Designing a minibinder against Treponema TsaE

The binder covered an exposed strand edge near the C-terminus of TsaE, the tRNA threonylcarbamoyladenosine biosynthesis protein from Treponema sp. J25, along with neighboring loops and part of the N-terminal helix. All structures and binding outcomes here came from computer prediction, not from experiment.

Target sequence: MTQWGRWIGERLTQGEVLALYGGLGVGKTTLVRGIAEALHVQEPVTSPTYTIINEYEGDMPIYHIDAYRLRGSDDAFSIGIEDYLYGNGICIIEWAERIQEVLPAEAISVDISIIGETDRLLTLTHPRFMV

Starting binder, 89 residues: SKIYMVPFPPEGIENGVIIMSEKTRKLLVDVVAELAEKNIKKIKNPKIRKKQAEKTKKKLEELKKIKYFKDFAKIRDEIFAEIIKNLKQ

Modelled complex:
Amino acid sequence: MTQWGRWIGERLTQGEVLALYGGLGVGKTTLVRGIAEALHVQEPVTSPTYTIINEYEGDMPIYHIDAYRLRGSDDAFSIGIEDYLYGNGICIIEWAERIQEVLPAEAISVDISIIGETDRLLTLTHPRFMV
Amino acid sequence: SKIYMVPFPPEGIENGVIIMSEKTRKLLVDVVAELAEKNIKKIKNPKIRKKQAEKTKKKLEELKKIKYFKDFAKIRDEIFAEIIKNLKQ
Repeated sequence: MTQWGRWIGERLTQGEVLALYGGLGVGKTTLVRGIAEALHVQEPVTSPTYTIINEYEGDMPIYHIDAYRLRGSDDAFSIGIEDYLYGNGICIIEWAERIQEVLPAEAISVDISIIGETDRLLTLTHPRFMV
Repeated sequence: SKIYMVPFPPEGIENGVIIMSEKTRKLLVDVVAELAEKNIKKIKNPKIRKKQAEKTKKKLEELKKIKYFKDFAKIRDEIFAEIIKNLKQ
């Protein structure tokens, strides 16, 4: 999972939004660690389940959001999510289905599913990653 | 561990929900079918393996009718959760 996170991180450009989907324990935070590694983040990457938003400094600002506790668009707006979605960094959202309505149409969607004991399926919606 | 990556072009968003085209849905169904078959073959008990293959086939037919990716993903996850449970028996 970390290696695929690095692969994605190397291909992200400033200002992009990455929407992560998949159930508990599929590897979303491990993918984010790989992305952060590719963007040269030095500090530990942890799930923002309780903080909702963690900010990291790498090659550019990284806004790591966990939407699990958000009940929809109203909660997202109350925490000022637009500042991160349209900000100057990379915005990475775990549990993105909780706030699907506020996501930009250009958001990169990554769905992670369990298909075996140790096997995962990543499904990406961005044409740039098809190369 | 093996990680399979399947990119697909963005089809659109309707009411904040990702929509799959017919072409994309067919591609994703074929991927799920192939991966499910691979893992079903690892089920040791022949009776359980056959029963799982029949259940999976029915769910694959259901996937062919689904417009929204979130609903597709839910049934896909049910398929693999059942298979994984049967691999431990």

The binder's first strand paired with target Arg120, Leu122 and Leu124 through backbone hydrogen bonds. Its first and third helices covered the adjoining surface, where binder Arg76 formed a salt bridge with target Asp111. Each round made substitutions in the current lead, initially this starting binder, and was compared with it.

Round 1 made Asp77→Asn in the third helix, where the aspartate grazed target Ser113. The rank was essentially unchanged. Asparagine made the same glancing contact, suggesting that the charge mattered little. The substitution was not kept.

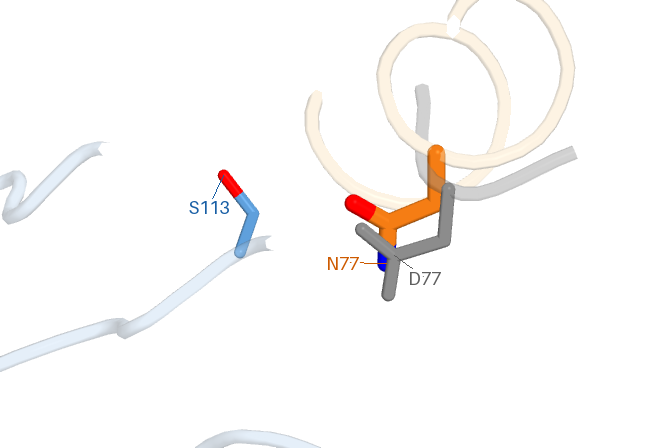
Asp77→Asn near target Ser113, with the old side chain gray, the new one orange and target residues blue. Here and below, any dashes link polar atoms that lie close in one sampled model; the description keeps to bonds found in a majority of the models.

Round 2 tried Ala73→Glu, replacing a small third-helix residue that just reached target Asp111. The design ranked lower and was dropped. It could no longer be placed confidently on the target, perhaps because a longer, acidic side chain crowded and repelled Asp111.

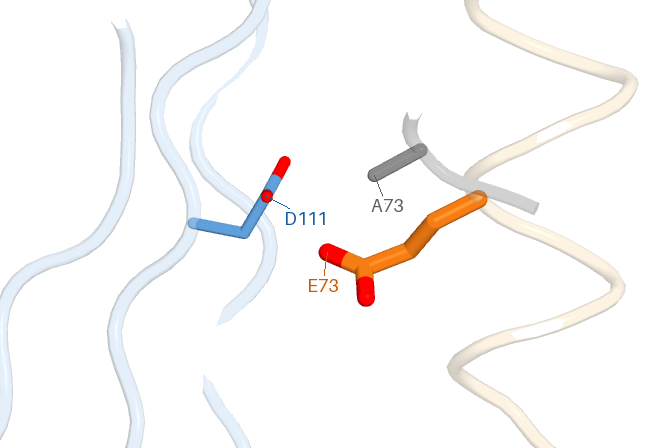
Ala73→Glu beside target Asp111.

Round 3 combined Asn39→His + Phe80→Leu. Asn39, in the first helix, hydrogen-bonded to the backbone of target Ile115, and Phe80, in the third, packed against that same residue. The pair ranked far lower and was discarded. No reliable binding arrangement emerged. Disturbing both kinds of contact with Ile115 may have been responsible, though the two effects could not be separated.

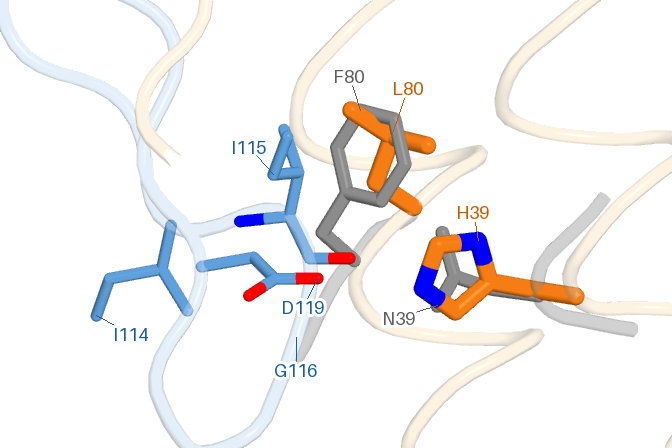
Asn39→His + Phe80→Leu with target Ile114, Ile115, Gly116 and Asp119.

Round 4 introduced Thr24→Gly at a first-helix position with no stable target contact. This design ranked higher and became the current lead. Glycine made no contact either, but binder Ile3 gained a backbone hydrogen bond to target Trp4 and packing against Arg120. Binder Val6 reached target Leu121, while binder Phe8 lost its packing on target Leu124. The binder may have settled differently, but the contacts offered no direct explanation.

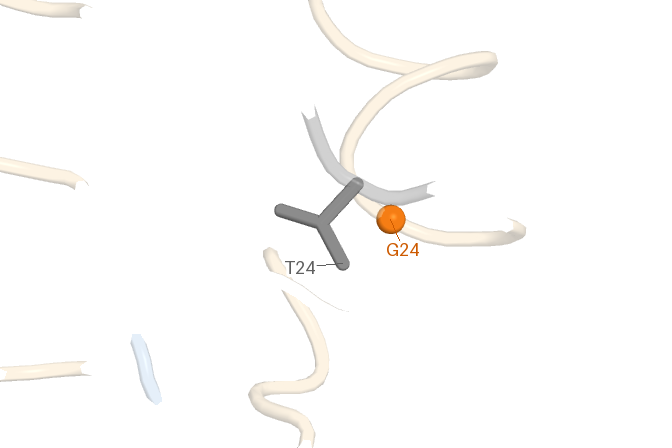
Thr24→Gly, with no target residue close enough to show.

Round 5 tested Glu11→Gln in the second strand, where glutamate had no lasting contact with the target. The two designs ranked about equally, so the lead stayed. Glutamine also found no partner, consistent with a charge that contributed little.

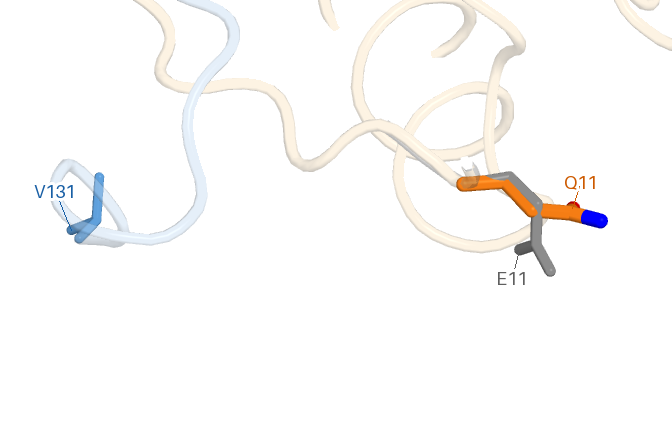
Glu11→Gln with target Val131.

In round 6, Ser1→Glu changed the binder's N-terminal residue, which rested on target Thr118. The rank hardly moved, and serine was retained. Glutamate kept that contact, and binder Phe8 regained target Leu124. The chain end probably had room for either side chain.

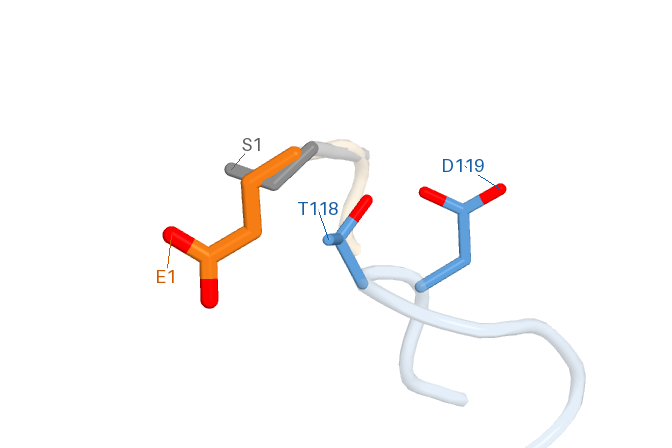
Ser1→Glu near target Thr118 and Asp119.

Round 7 paired Ile3→Gln + Phe80→Met. First-strand Ile3 packed against target Met1, Trp4, Arg120 and Leu122, while Phe80 lay on target Ile115. The result ranked far below the lead and was set aside. Gln3 still touched Met1 and Trp4 and hydrogen-bonded to the Met1 backbone, but lost Arg120, Leu122 and the backbone bond to Trp4. Met80 still reached Ile115. A polar amide probably suited the largely hydrophobic patch poorly, although losing the aromatic ring could also have contributed.

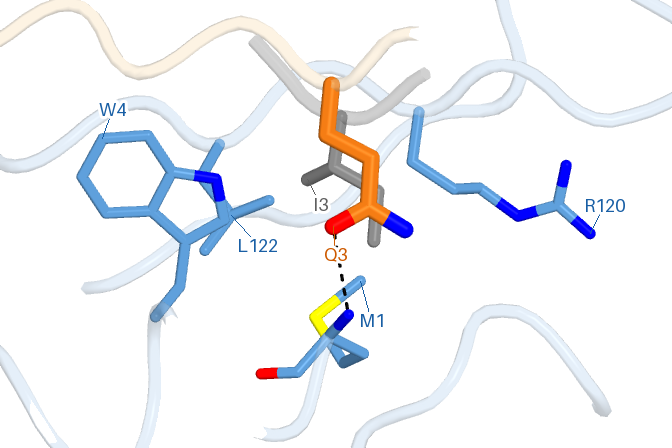
Ile3→Gln among target Met1, Trp4, Arg120 and Leu122.

Round 8 made Tyr4→Asp. This first-strand tyrosine packed on target Ile115 while its backbone paired with target Arg120 and Leu122. The design ranked much lower, and tyrosine stayed. Aspartate preserved the strand pairing but lost Ile115, and binder Val6 lost target Leu121. Backbone bonds alone were apparently insufficient without a large side chain covering the hydrophobic surface.

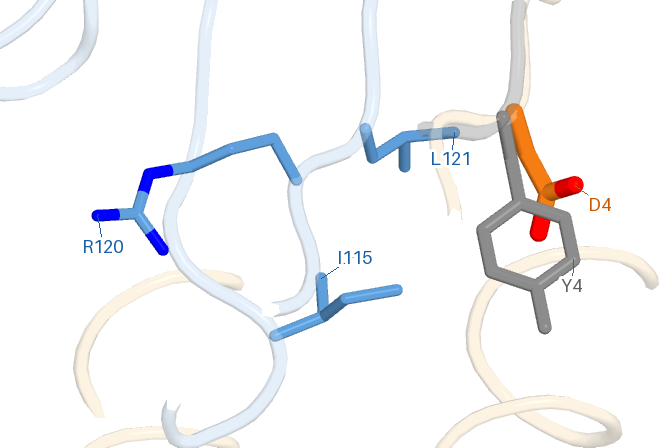
Tyr4→Asp with target Ile115, Arg120 and Leu121.

Round 9 brought Arg25→Lys to the first helix, at a position without steady target contact. It ranked level with the lead and was not adopted. Lysine likewise stayed clear of the target and preserved the positive charge, which probably explained the tolerance.

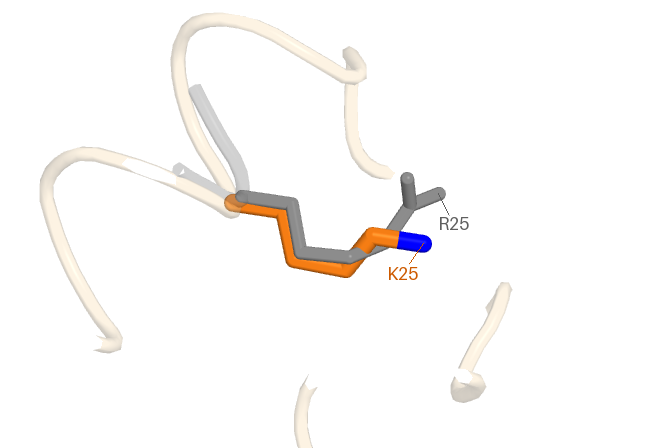
Arg25→Lys, with no target residue near enough to draw.

Round 10 tried Phe69→Gln in the third helix, where the ring packed against target Asp111 and Thr123. This variant ranked lower and went no further. Glutamine only brushed target Ser109 and Asp111. Binder Val6 also lost target Leu121, and binder Ile18 lost target Thr125. The broad ring probably filled this space better than a flexible amide, even among polar neighbors.

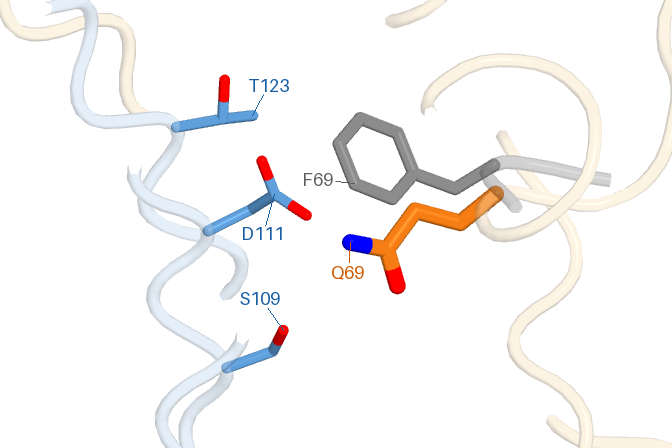
Phe69→Gln with target Ser109, Asp111 and Thr123.

Round 11 placed Asn15→Val in a binder loop that lightly touched target Gln100 and Glu101. The lead was kept, as the variant ranked lower. Valine grazed only Gln100. Such faint contacts explained little, though a branched, hydrophobic residue may have suited the loop less well than asparagine.

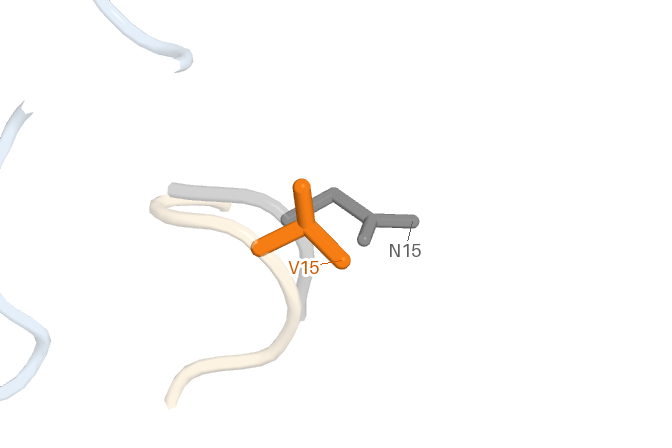
Asn15→Val, with no target residue within drawing distance.

Round 12 made Ile13→Lys in the second strand, where isoleucine by then only skimmed target Ala105. Ranking higher, this design took over as the current lead. Lysine packed against Ala105 and hydrogen-bonded to its backbone, while binder Phe8 and Pro10 picked up target Leu124 and Thr125, respectively. Its length and terminal amine probably let it reach a backbone carbonyl, which isoleucine's side chain could not bond to.

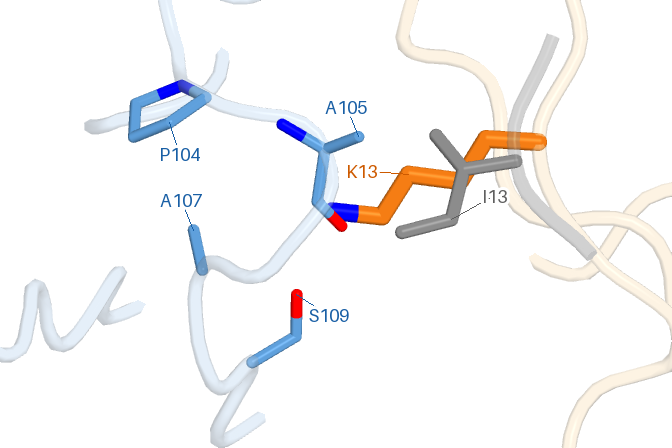
Ile13→Lys with target Pro104, Ala105, Ala107 and Ser109.

Round 13 combined Pro7→Gln + Leu87→Phe. First-strand Pro7 packed against target Phe129 and Met130, whereas third-helix Leu87 had no steady contact. The pair ranked higher, and both substitutions entered the current lead. Gln7 kept proline's partners, added target Leu124 and hydrogen-bonded to the Met130 backbone, while Phe87 reached target Glu117. Smaller contacts shifted too, including loss of the hydrogen bond from binder Arg76 to target Ser113. Extra reach at either position could have helped, and neither was tested alone.

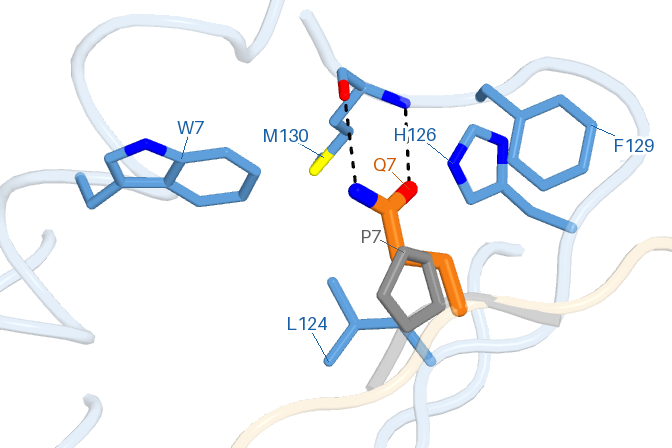
Pro7→Gln with target Trp7, Leu124, His126, Phe129 and Met130.

Round 14 changed the third helix with Asp77→Ser + Ile84→Phe. Asp77 grazed target Ser113, and Ile84 sat against target Gly116. This combination ranked far lower and was abandoned. Ser77 made no stable contact, while Phe84 spread across target Ile114, Ile115 and Gly116. However, binder Leu35 lost target Leu121, and binder Phe87 lost target Glu117. The bulky ring may have wedged the helices away, though the serine's share was unknown.

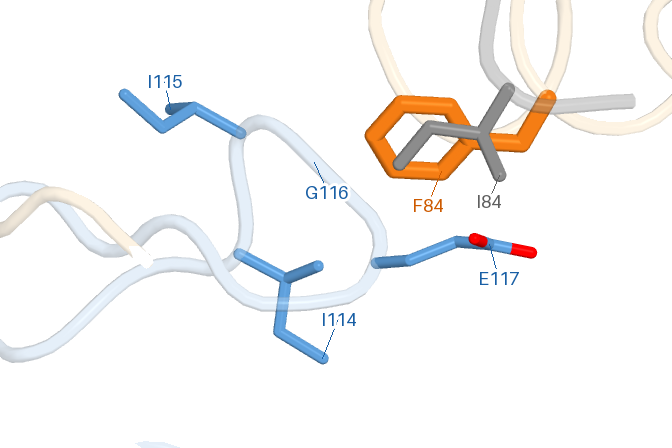
Ile84→Phe against target Ile114, Ile115, Gly116 and Glu117.

Round 15 tested Tyr4→Asn + Val31→Leu. Tyr4 covered target Ile115, and first-helix Val31 packed on target Leu121. The design ranked below the lead, which was retained. Asn4 kept the strand pairing and added a hydrogen bond to the target Arg120 backbone, but lost Ile115. Leu31 still touched Leu121, while binder Leu35 no longer did. As with aspartate, losing the tyrosine ring was a plausible cause, although Leu31 may have contributed.

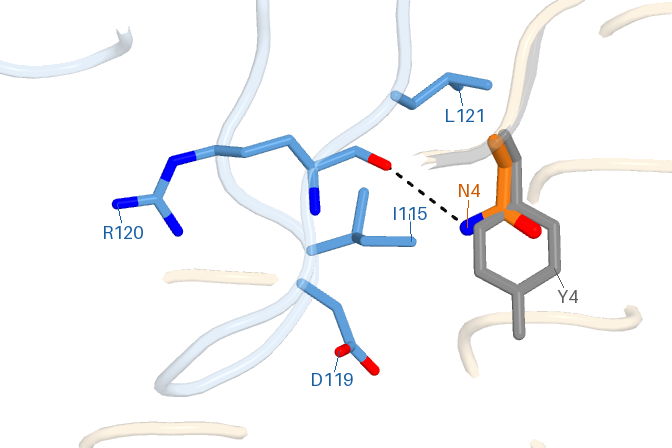
Tyr4→Asn with target Ile115, Asp119, Arg120 and Leu121.

Round 16 joined Leu28→Phe + Asp77→Asn. First-helix Leu28 packed on target Thr123, and Asp77 brushed target Ser113. The design ranked much lower, so neither was kept. Both contacts persisted, but binder Arg76 lost its packing on Ser113. Since Asp77→Asn alone had been neutral in an earlier lead, crowding by Phe28 seemed the likelier cause.

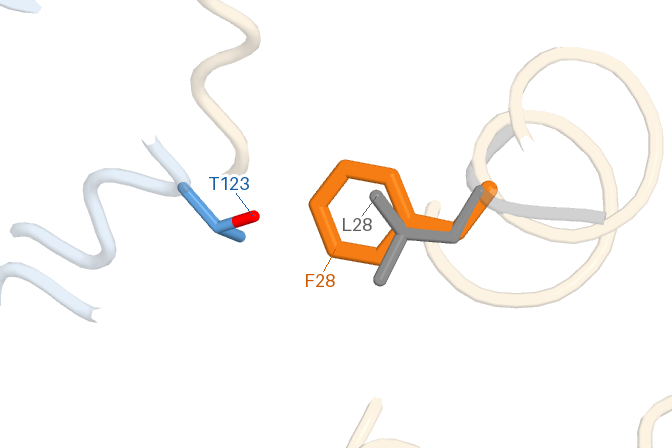
Leu28→Phe beside target Thr123.

Round 17 made Ile3→Phe + Asn39→Leu. Ile3 occupied the patch around target Trp4, and Asn39 bonded to the target Ile115 backbone. The pair ranked far lower and was rejected. Phe3 kept target Met1, Trp4 and Arg120 but lost Leu122 and the backbone bond to Trp4. Leu39 packed on Ile115 without a hydrogen bond, and binder Val31, Arg76 and Ile84 each lost a contact. Poor shape at position 3, the missing bond at 39, or both could have explained the drop.

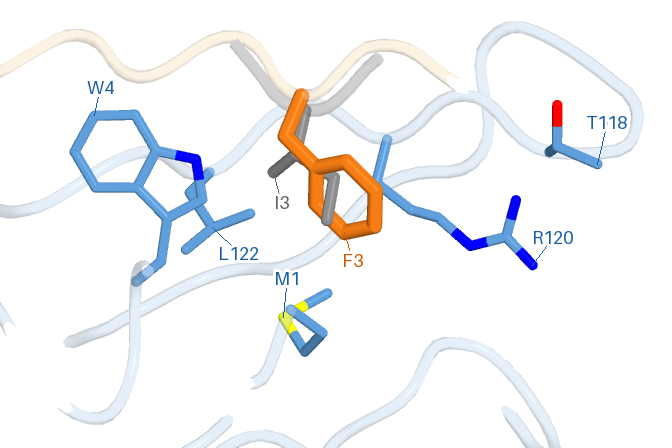
Ile3→Phe with target Met1, Trp4, Thr118, Arg120 and Leu122.

Round 18 tried Gly12→Glu at a second-strand position lacking stable target contact. The ranking stayed about the same, and glycine remained. Glutamate found no partner, and binder Leu28 lost target Thr123 without evident cost. The position probably had room for a side chain.

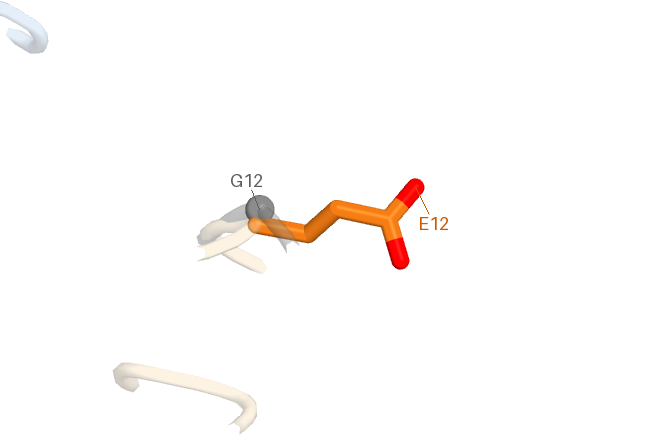
Gly12→Glu, with no target residue close enough to appear.

The best design was the lead from round 13, carrying Pro7→Gln + Ile13→Lys + Thr24→Gly + Leu87→Phe. It ranked far higher than the start, and its interface was predicted with confidence.

Final binder: SKIYMVQFPPEGKENGVIIMSEKGRKLLVDVVAELAEKNIKKIKNPKIRKKQAEKTKKKLEELKKIKYFKDFAKIRDEIFAEIIKNFKQ

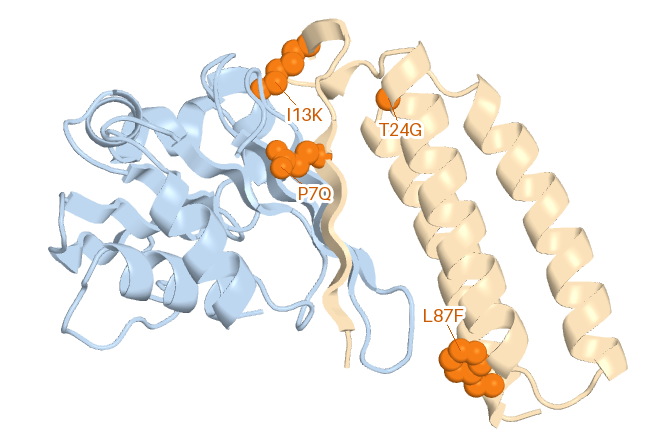
The final complex, with the target pale blue, the binder pale orange and side chains differing from the start as orange spheres.

For this target, the predictions favored a binder strand paired with target Arg120, Leu122 and Leu124 and supported by close-fitting side chains. Binder Ile3 and Met5 covered the hydrophobic patch around target Trp4, Tyr4 covered target Ile115, and Phe69 lay over target Asp111 and Thr123, with binder Arg76 supplying the salt bridge. Designs retaining binder Asn39 and Phe80 against target Ile115 were also preferred, though these were changed only in pairs. At the margins, the predictions favored Lys13 reaching the target backbone, Gln7 together with Phe87, and, for unclear reasons, Gly24.

They disfavored small polar residues at binder position 4, glutamine at 69, valine at 15 and glutamate at 73, beside target Asp111. With less certainty, they also argued against replacing Ile3 or putting bulky rings at binder positions 28 and 84, where filling more space did not improve predicted binding.